User: The target is a plasmid stabilization protein from Polaribacter: MIIKWTDLAYDSFEDEIDFIINKWNKKEALKFSVLVQGFLILLEENPYLGKMSSYKGFRQFVLSTQTKIWYKIDEKMEIIYISFFWNNKKHPTNLIKYLK
The starting antibody Fv is: VH: DVQLQESGPSLVKPSQTLSLTCSVTGDSVSNRGWSWIRKFPGNRLEYMGYVTRKGVATYNPSLKSRISITRDTSKNQYYLDLNSVTTEDTATYYCANINLNYWGQGTLVTVSA VL: DIVLTQSPATLSVTPGNSVSLSCRASQSVGFILHWYQQKSHESPRLLIKYAIVRMSGIPSRFRGRGRGTRFRLSINSVETEDFGMYFCQQDDDFPPTFGGGTKLEIK

Here is the predicted structure of the unmutated complex.
Amino acid sequence: MIIKWTDLAYDSFEDEIDFIINKWNKKEALKFSVLVQGFLILLEENPYLGKMSSYKGFRQFVLSTQTKIWYKIDEKMEIIYISFFWNNKKHPTNLIKYLK
Amino acid sequence: DVQLQESGPSLVKPSQTLSLTCSVTGDSVSNRGWSWIRKFPGNRLEYMGYVTRKGVATYNPSLKSRISITRDTSKNQYYLDLNSVTTEDTATYYCANINLNYWGQGTLVTVSA
Amino acid sequence: DIVLTQSPATLSVTPGNSVSLSCRASQSVGFILHWYQQKSHESPRLLIKYAIVRMSGIPSRFRGRGRGTRFRLSINSVETEDFGMYFCQQDDDFPPTFGGGTKLEIK
């Protein structure tokens, strides 16, 4: 399947990069980027790796102890839409805003 | 391993339809999405379109009225039809999977009177 | 369509030396930028996916970097088997587009 990113996905990914740089360093942020891009390659062949959520066809996958990746599948067009990255340190009410 | 092989005419006259076949081995044509790409003289690559596992095709807008991508699951093949060709359609044509990590060998098609 | 501009068009290098190839996008593609090698009379070979991830079997002397609009492919200690064409390709926006290529040739 083809991977596409939403604007929210790009924005939330940058937030995760900034979080990692501030907490650790740029080297750890690069490792996270490699982890994400490696996961996307795996997801192309295995779209259903993420668990189905109770929210409107969203799937989620645990990337690290603090970060989940959320995505949707358009099976007809063979597109996986990376919807956003979620950090466990954020207030849970903000998650609902991403899921609308 | 997935292997792809293009076949079809090497010479087509202007205004005719260019028809190519991609034969797939090592996987079922129904298990993946498949693409056509062409490389013009001068090394310019152009993505032409793809067909999904469910048989839905999406085309480069530059070609949309002229292009058709179809498949035959019983023969394990998929196809390119390009209508109303001109000399500007002279290129090496490649079949590939949708993720562009398996490619055929390429076949040169010349459009000439 | 997103235009990818590769530079230089040609690199002449003595084996053992290192090179760096540039790809610039007309708008941000995030990191959805891939690198291919095409040798004479061969089909394209995927080297680097998502800007930085080497595909299986690709030697570690190949290294990708970049994000947004500016990307580079580095080849440390070029070997004779490395000569050929190199293309970048974006898949952030449909249709996917390719750069014009960089030819790596023996000096």
């Amino acid at each position: 399947m083809i991977i596409k990113w939403t604007d929210l996905a790009y924005d939330s990914f940058e937030d995760e990069i900034d979080f990692i740089i501030n907490k650790w360093n740029k080297k750890e942020a690069l490792k996270f980027s490699v982890l994400v891009q490696g996961f996307l390659i795996l997801l192309e062949e295995n779209p259903y790796l993420g668990k189905m959520s109770s929210y409107k066809g969203f799937r989620q996958f645990v990337l690290s102890t603090q970060t989940k990746i959320w995505y949707k599948i358009d099976e007809k067009m063979e597109i996986i839409y990376i919807s956003f990255f979620w950090n466990n340190k954020k207030h849970p009410t903000n998650l609902i805003k991403y899921l609308k | 391993d997935v292997q792809l092989q293009e076949s079809g005419p090497s010479l087509v006259k202007p205004s005719q339809t260019l028809s190519l076949t991609c034969s797939v081995t090592g996987d079922s044509v129904s298990n993946r999405g498949w693409s056509w790409i062409r490389k013009f003289p001068g090394n310019r690559l152009e993505y032409m379109g793809y067909v999904t596992r469910k048989g839905v095709a999406t085309y480069n807008p530059s070609l949309k009225s002229r292009i058709s991508i179809t498949r035959d699951t019983s023969k394990n093949q998929y196809y390119l039809d390009l209508n109303s060709v001109t000399t500007e359609d002279t290129a090496t044509y490649y079949c590939a999977n949708i993720n562009l990590n398996y490619w055929g060998q390429g076949t040169l098609v010349t459009v000439s009177a | 369509d997103i235009v990818l501009t590769q530079s230089p068009a040609t690199l002449s290098v003595t084996p053992g030396n290192s090179v760096s190839l540039s790809c610039r996008a007309s708008q941000s593609v995030g990191f959805i930028l891939h690198w291919y090698q095409q040798k004479s009379h061969e089909s394209p070979r995927l080297l680097i996916k998502y800007a930085i991830v080497r595909m299986s079997g690709i030697p570690s002397r190949f290294r990708g970097r970049g994000r947004g609009t500016r990307f580079r492919l580095s080849i440390n200690s070029v070997e004779t088997e490395d000569f050929g064409m190199y293309f970048c390709q974006q898949d952030d926006d449909f249709p996917p587009t390719f750069g014009g290529g960089t030819k790596l040739e023996i000096k």
Where do they meet, numbering sequentially along each chain?

Expert: The light chain lies against target helices bearing Y10, F13, E14 and Q37 through E44, and the strand carrying W5. The heavy chain meets the target's N-terminus, E45 and the stretch from E75 to E78. Every structure and binding change here is computed from modelled interfaces, not measured.

User: Light-chain F31 nestles against target W5, F13, Q37 and L40, and V53 against target Q37 and I41. How would binding shift with F31N/V53L?

Expert: It would probably weaken sharply, with no reliable placement of the antibody. Small, polar asparagine plausibly covers that largely hydrophobic patch poorly, though leucine could share the blame.

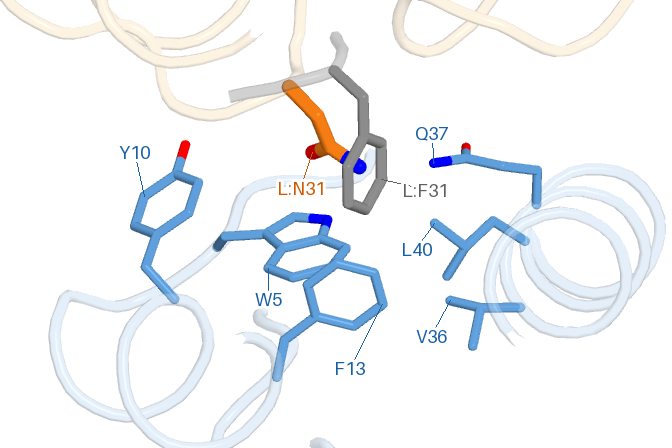
Light-chain F31N near target W5, F13, Q37 and L40, with the old side chain gray, the new one orange and target residues blue. Dashes in these pictures mark polar contacts in a single prediction; only those that persist from model to model count as bonds in the text.

User: Heavy-chain I98 touches target I2, while N99 hydrogen-bonds to the target's M1 backbone and touches E44. Light-chain I52 rests on target S33, V34 and Q37. Does heavy-chain I98G/N99D with light-chain I52S improve recognition?

Expert: No, predicted recognition worsens greatly, and the binding geometry becomes uncertain. Glycine removes a hydrophobic contact and aspartate brings negative charge near target E44; either might hurt.

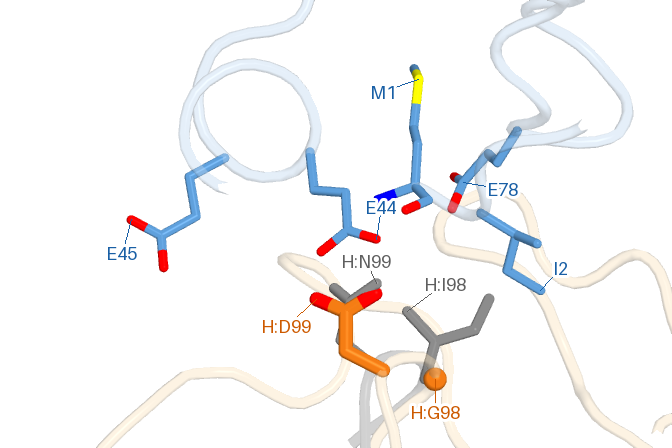
Heavy-chain I98G/N99D beside target M1, I2 and E44.

User: Heavy-chain R32 forms a salt bridge with target E45, and light-chain V53 touches target Q37 and I41. Is heavy-chain R32G with light-chain V53Q an upgrade?

Expert: No, a predicted downgrade, without a trustworthy complex. Glycine cannot keep the salt bridge, and glutamine may fit the helix less well, but their effects are inseparable.

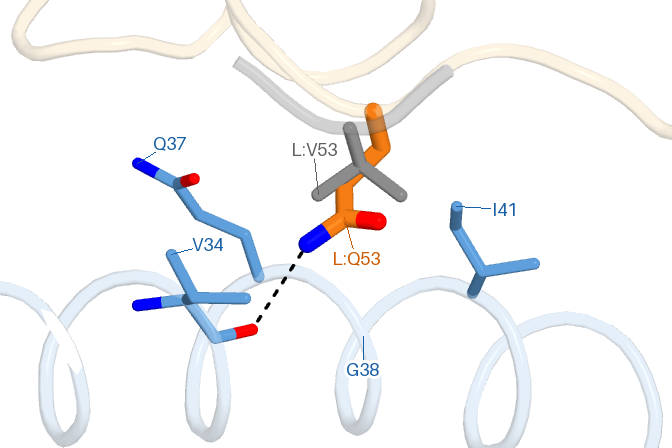
Light-chain V53Q beside target Q37 and I41.

User: Heavy-chain N99 meets target M1 and E44, and light-chain V53 meets target Q37 and I41. Is binding lower or higher after heavy-chain N99P with light-chain V53T?

Expert: Neither; it is predicted to be essentially the same, so the start remains the incumbent. Proline touches target E44 but loses the M1 bond. Threonine, shaped like valine, keeps target I41 and hydrogen-bonds to Q37. Gains and losses may cancel.

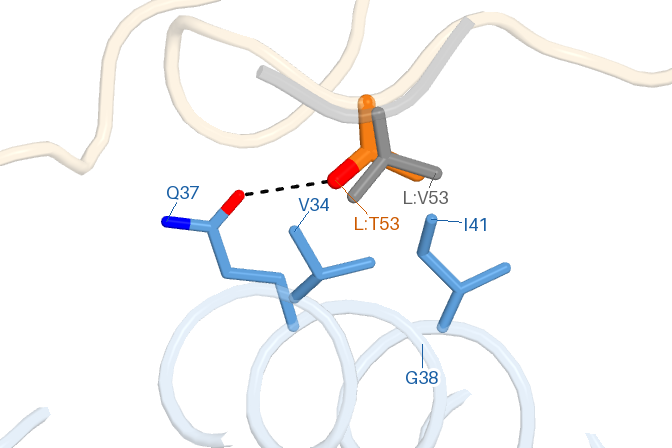
Light-chain V53T beside target Q37 and I41.

User: Light-chain I52 lies on target S33, V34 and Q37. Does the I52S variant bind more tightly than the incumbent?

Expert: No, less tightly in the prediction, and its placement is unresolved. In this background, serine apparently fails to make up for isoleucine's lost coverage.

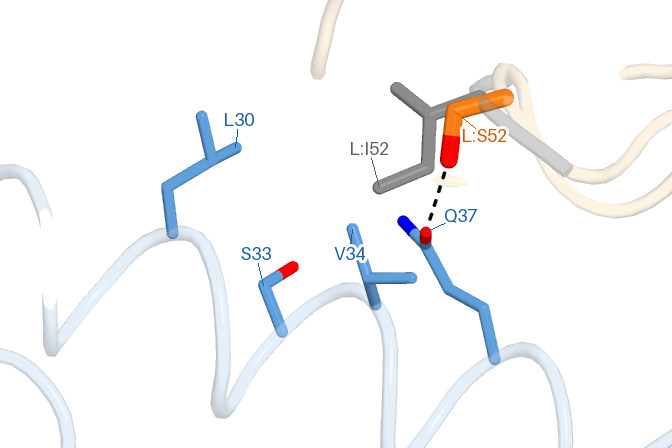
Light-chain I52S beside target S33, V34 and Q37.

User: Heavy-chain T52 hydrogen-bonds to the target's K76 backbone and touches M77 and E78. Heavy-chain R53 holds target E78 through a backbone hydrogen bond and a salt bridge. How would binding shift with T52N/R53Y?

Expert: It would likely weaken a great deal, and no dependable arrangement emerges. Tyrosine lacks the charge to pair with target E78, and asparagine may disturb the fit alongside.

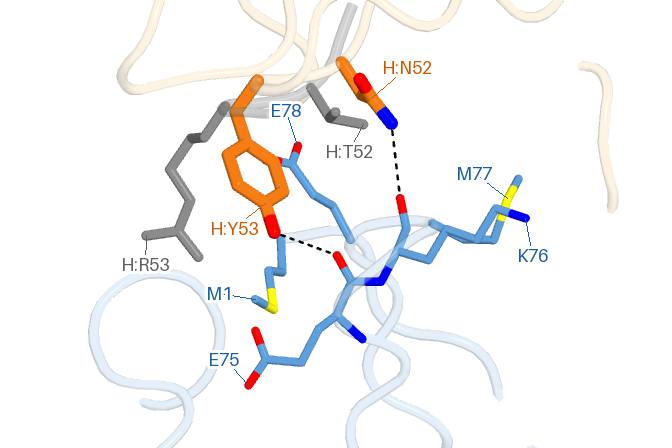
Heavy-chain T52N/R53Y beside target K76, M77 and E78.

User: Light-chain F31 occupies the patch around target W5 and F13, while M55 grazes target I41. Does F31W/M55V improve recognition?

Expert: No, predicted recognition worsens, leaving the complex poorly defined. Tryptophan may be too bulky for the patch, though valine's part is unknown.

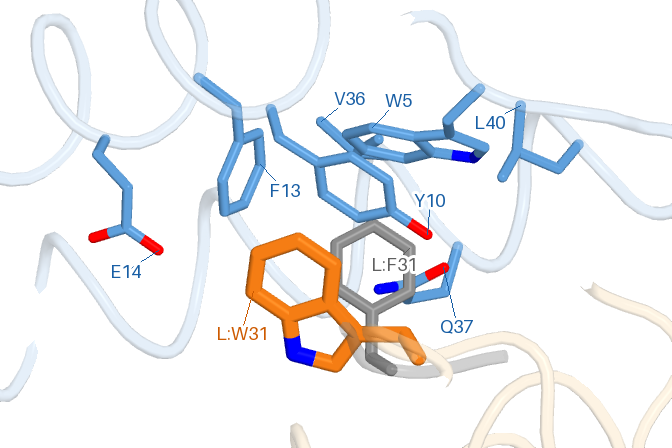
Light-chain F31W beside target W5, F13, Q37 and L40.

User: Heavy-chain Y50 touches target I2 and hydrogen-bonds to the M77 backbone. Light-chain G30 skims target Y10, and I52 covers target S33, V34 and Q37. Is heavy-chain Y50S with light-chain G30H/I52K an upgrade?

Expert: Yes, a predicted upgrade, and the new incumbent. Histidine settles against target Y10, lysine reaches target L30, and serine makes no lasting contact. Heavy-chain V56 picks up target M77, while T52 loses it and the K76 bond. Adding a ring beside target Y10 could help, but no mutation can be credited individually.

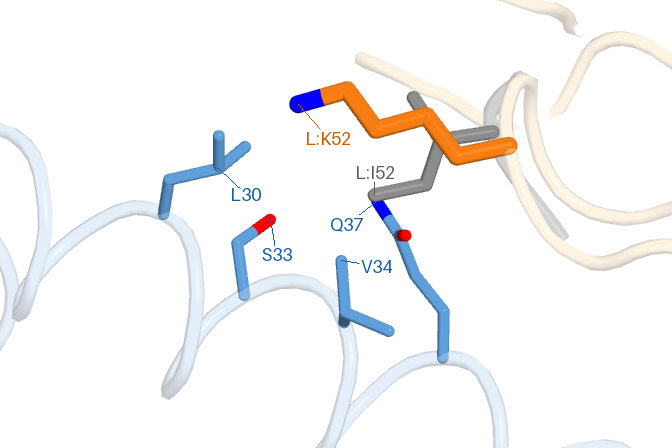
Light-chain I52K beside target L30, S33, V34 and Q37.

User: Heavy-chain R53 pairs with target E78, heavy-chain N99 bonds to the target's M1 backbone, and light-chain D91 pairs with target K4. Is binding lower or higher after heavy-chain R53K/N99D with light-chain D91E?

Expert: Much lower, by prediction, with no convincing placement. R53K and D91E preserve charge but alter geometry. N99D again adds an acid near target glutamates, making it a suspect, though it is never tested alone.

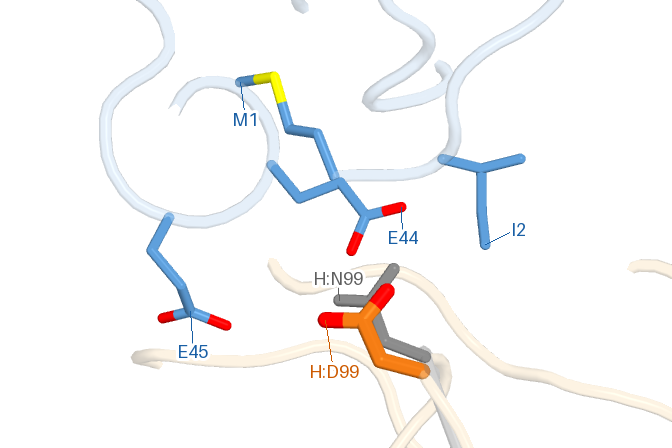
Heavy-chain N99D, laid onto the earlier design's pose, near target M1, E44 and E45.

User: Light-chain D92 hydrogen-bonds to target Y10. Does the D92K variant bind more tightly than the incumbent?

Expert: Yes, more tightly in the model, so it takes over. Lysine lies against target Y10, while light-chain I32 regains target W5 and R67 touches target F13. Its long hydrocarbon stem may suit the ring, and positive charge may suit an area that includes target E14.

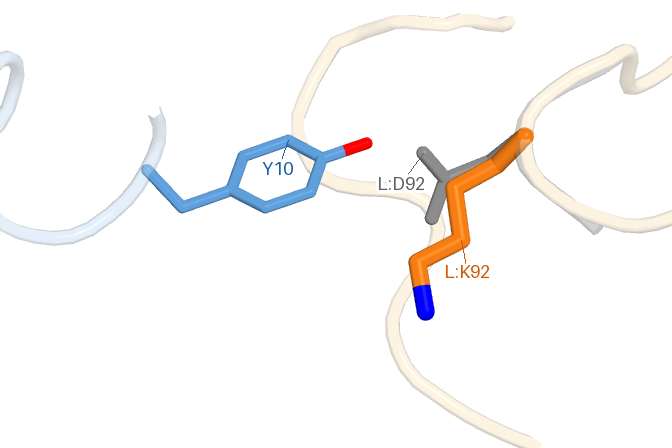
Light-chain D92K beside target Y10.

User: Light-chain Y50 sits against target Q37, L40 and I41 and hydrogen-bonds to E44. How would binding shift with Y50F?

Expert: It would probably weaken drastically, and the model cannot settle on a complex. Only the hydroxyl is removed, which suggests its bond to target E44 is a key anchor.

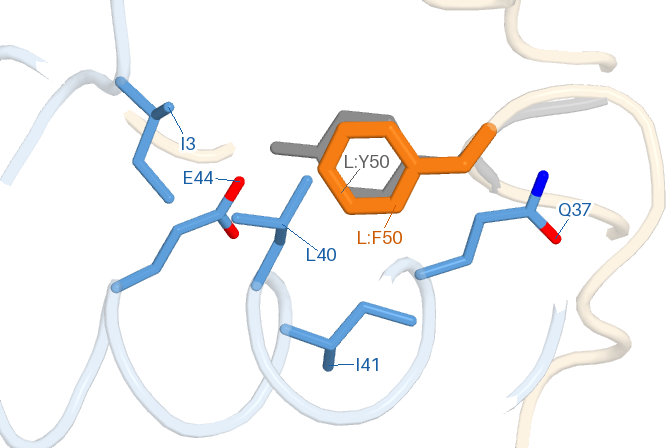
Light-chain Y50F, laid onto the earlier design's pose, near target Q37, L40, I41 and E44.

User: Light-chain V53 rests on target Q37 and I41. Does V53D improve recognition?

Expert: No, predicted recognition worsens severely. Aspartate keeps target I41 but loses Q37, and light-chain R67 leaves target F13, although light-chain D91 recovers its salt bridge with target K4. Burying a charge against isoleucine is probably costly, whereas neutral threonine seemed tolerated.

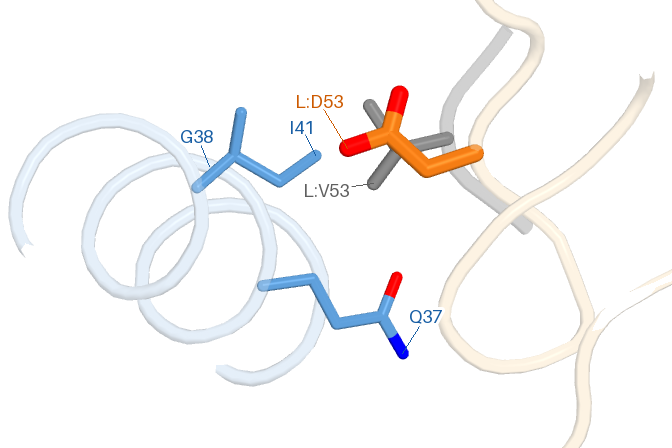
Light-chain V53D beside target Q37 and I41.

User: Heavy-chain N99 bonds to the target's M1 backbone. Light-chain D91 and F94 only brush target I3 and K4, respectively. Is heavy-chain N99L with light-chain D91S/F94H an upgrade?

Expert: No, more of a predicted sidegrade, so the incumbent stays. Leucine trades the M1 bond for contact with target E44, perhaps an even exchange. Serine has no steady partner, histidine remains marginal, and light-chain I32 loses target W5.

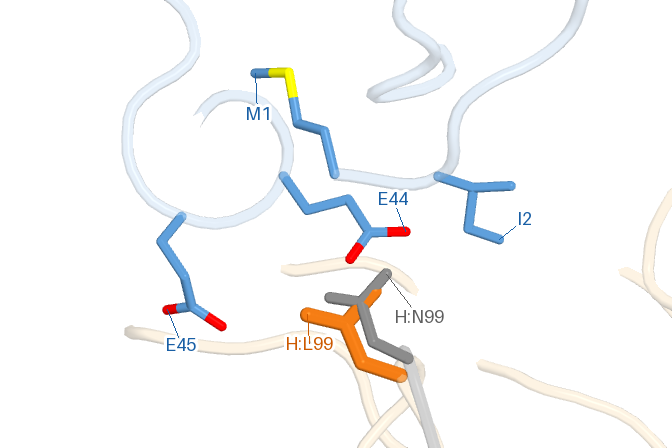
Heavy-chain N99L beside target M1 and E44.

User: Heavy-chain R32 pairs with target E45. Light-chain F31 touches target W5, F13, Q37 and L40, and I32 touches target W5. Is binding lower or higher after heavy-chain R32I with light-chain F31L/I32P?

Expert: It is predicted to be far lower. The salt bridge disappears, leucine misses target L40 while keeping the rest, and proline leaves target W5, merely grazing Y10. Heavy-chain N99 also loses its bond to target M1. These losses probably accumulate.

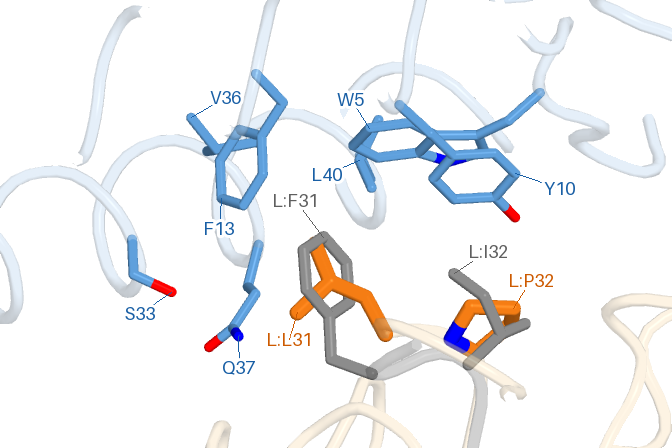
Light-chain F31L/I32P beside target W5, Y10, F13 and L40.

User: Heavy-chain G33 makes only faint contact with target E78. Does the G33R variant bind more tightly than the incumbent?

Expert: No, less tightly, the model suggests. Arginine hydrogen-bonds to the target's M77 backbone without forming a salt bridge to E78, and heavy-chain V56 loses target M77. The long side chain may crowd this corner.

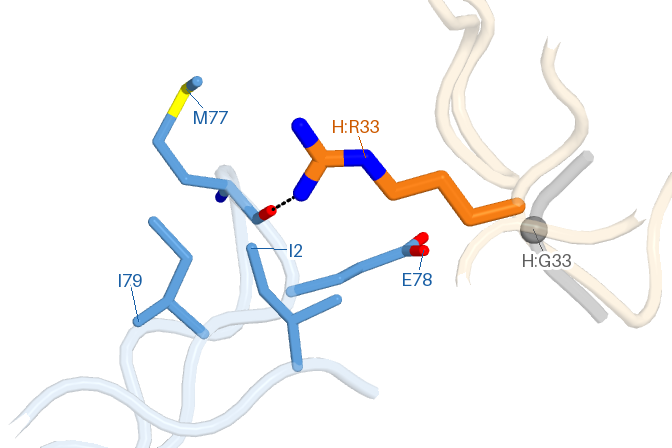
Heavy-chain G33R beside target M77 and E78.

User: Heavy-chain K54 now just skims target E75 and E78, and I98 touches target I2. How would binding shift with K54E/I98L?

Expert: It would probably strengthen, and this variant becomes the incumbent. Glutamate lies against target K76, and leucine spans target I2 and E78. Heavy-chain G33 gains a backbone hydrogen bond to target E78, and T52 recovers its bond to target K76, though light-chain R67 loses target F13. Either charge complementarity or leucine's shape could seat the heavy chain better.

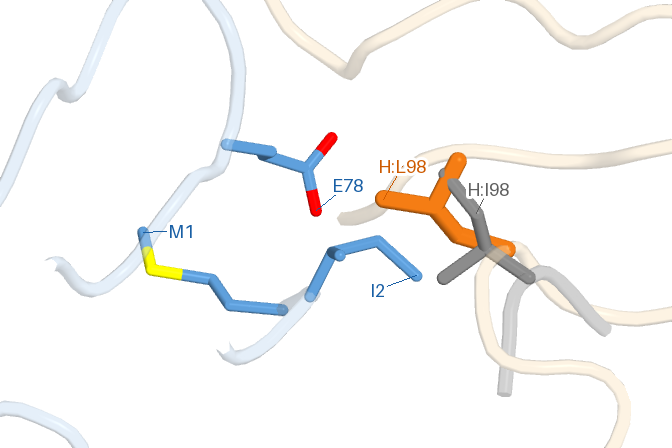
Heavy-chain I98L beside target I2 and E78.

User: Heavy-chain N99 now hydrogen-bonds to both the target's M1 backbone and E44, while light-chain D91 brushes target I2 and I3. Does heavy-chain N99L with light-chain D91S improve recognition?

Expert: No, predicted recognition worsens greatly, and the placement becomes unreliable. Both mutations were tolerated earlier alongside light-chain F94H, so context matters. Asparagine may now contribute more, through bonds leucine's side chain cannot make.

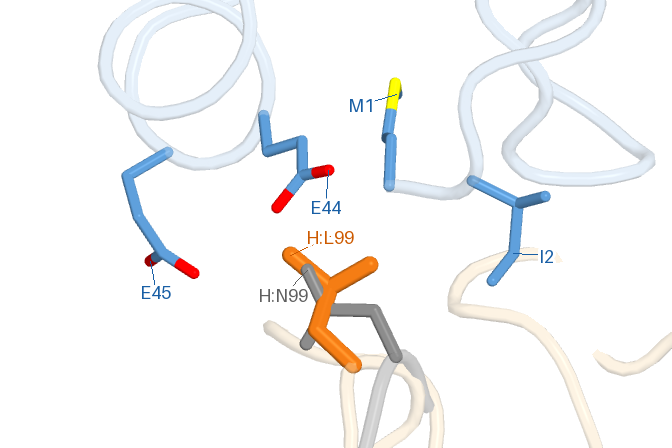
Heavy-chain N99L, laid onto the earlier design's pose, near target M1 and E44.

User: Light-chain K52 lightly touches target L30, V34 and Q37, and D91 brushes target I2 and I3. Is K52S/D91S an upgrade?

Expert: Yes, a predicted upgrade, and it is kept. Light-chain S52 hydrogen-bonds to target Q37, while S91 only grazes target I3. The new bond may help, but serine at 52 hurt the starting design, so any benefit seems to depend on its surroundings. Tolerance of D91S here also points to N99L as the previous round's likelier problem.

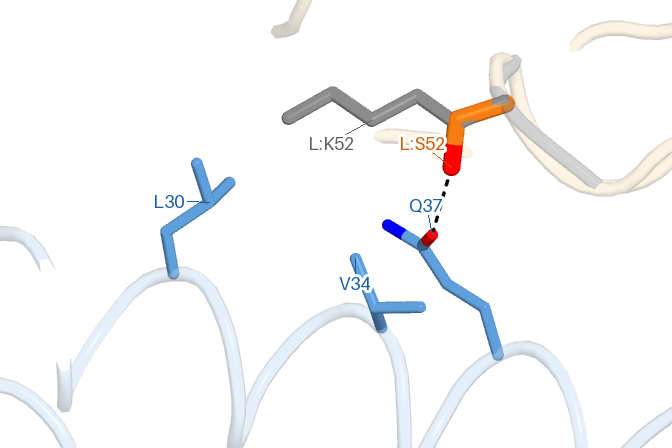
Light-chain K52S beside target L30, V34 and Q37.

User: Which design is best overall?

Expert: That one, predicted to bind far better than the start, with a confidently modelled interface. It carries heavy-chain Y50S/K54E/I98L and light-chain G30H/I52S/D91S/D92K.
Its sequence is: VH: DVQLQESGPSLVKPSQTLSLTCSVTGDSVSNRGWSWIRKFPGNRLEYMGSVTREGVATYNPSLKSRISITRDTSKNQYYLDLNSVTTEDTATYYCANLNLNYWGQGTLVTVSA VL: DIVLTQSPATLSVTPGNSVSLSCRASQSVHFILHWYQQKSHESPRLLIKYASVRMSGIPSRFRGRGRGTRFRLSINSVETEDFGMYFCQQSKDFPPTFGGGTKLEIK

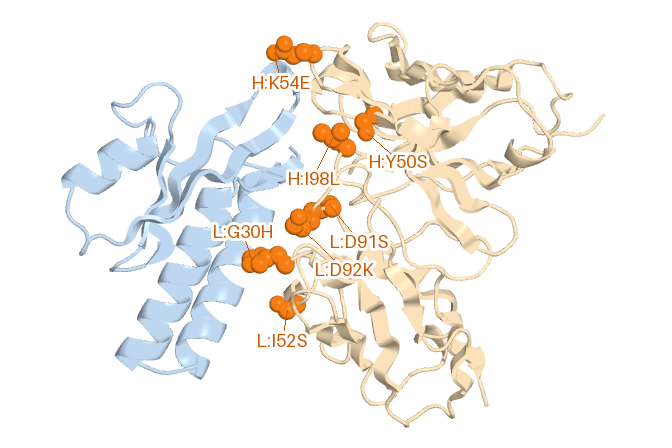
The final complex, with the target pale blue, the binder pale orange and side chains that differ from the start as orange spheres.

User: What does this target want from a binder?

Expert: The predictions favor hydrophobic coverage bordered by well-placed polar partners. On the light chain, that means tyrosine at 50, bonding to target E44, and a compact, uncharged residue at 53 against target I41. Phenylalanine at 31 and histidine at 30 cover target W5 and F13, though neither was varied alone. Lysine beats aspartate at 92, despite making no firm final contact. Light-chain K49 and R67 pair with target E44 and E14, but were never varied.

On the heavy chain, the favored design keeps arginines at 32 and 53 for target E45 and E75, threonine at 52 and glutamate at 54 beside target K76, leucine at 98 on target I2, and asparagine at 99 for the target's M1 backbone. That evidence comes from combined mutations.

The predictions most clearly argue against removing the light-chain Y50 hydroxyl, putting an acid at light-chain 53, or replacing heavy-chain G33 with bulky arginine, and more tentatively against an acid at heavy-chain 99. Substitutions at light-chain 52 and heavy-chain 99 need judging afresh in each background.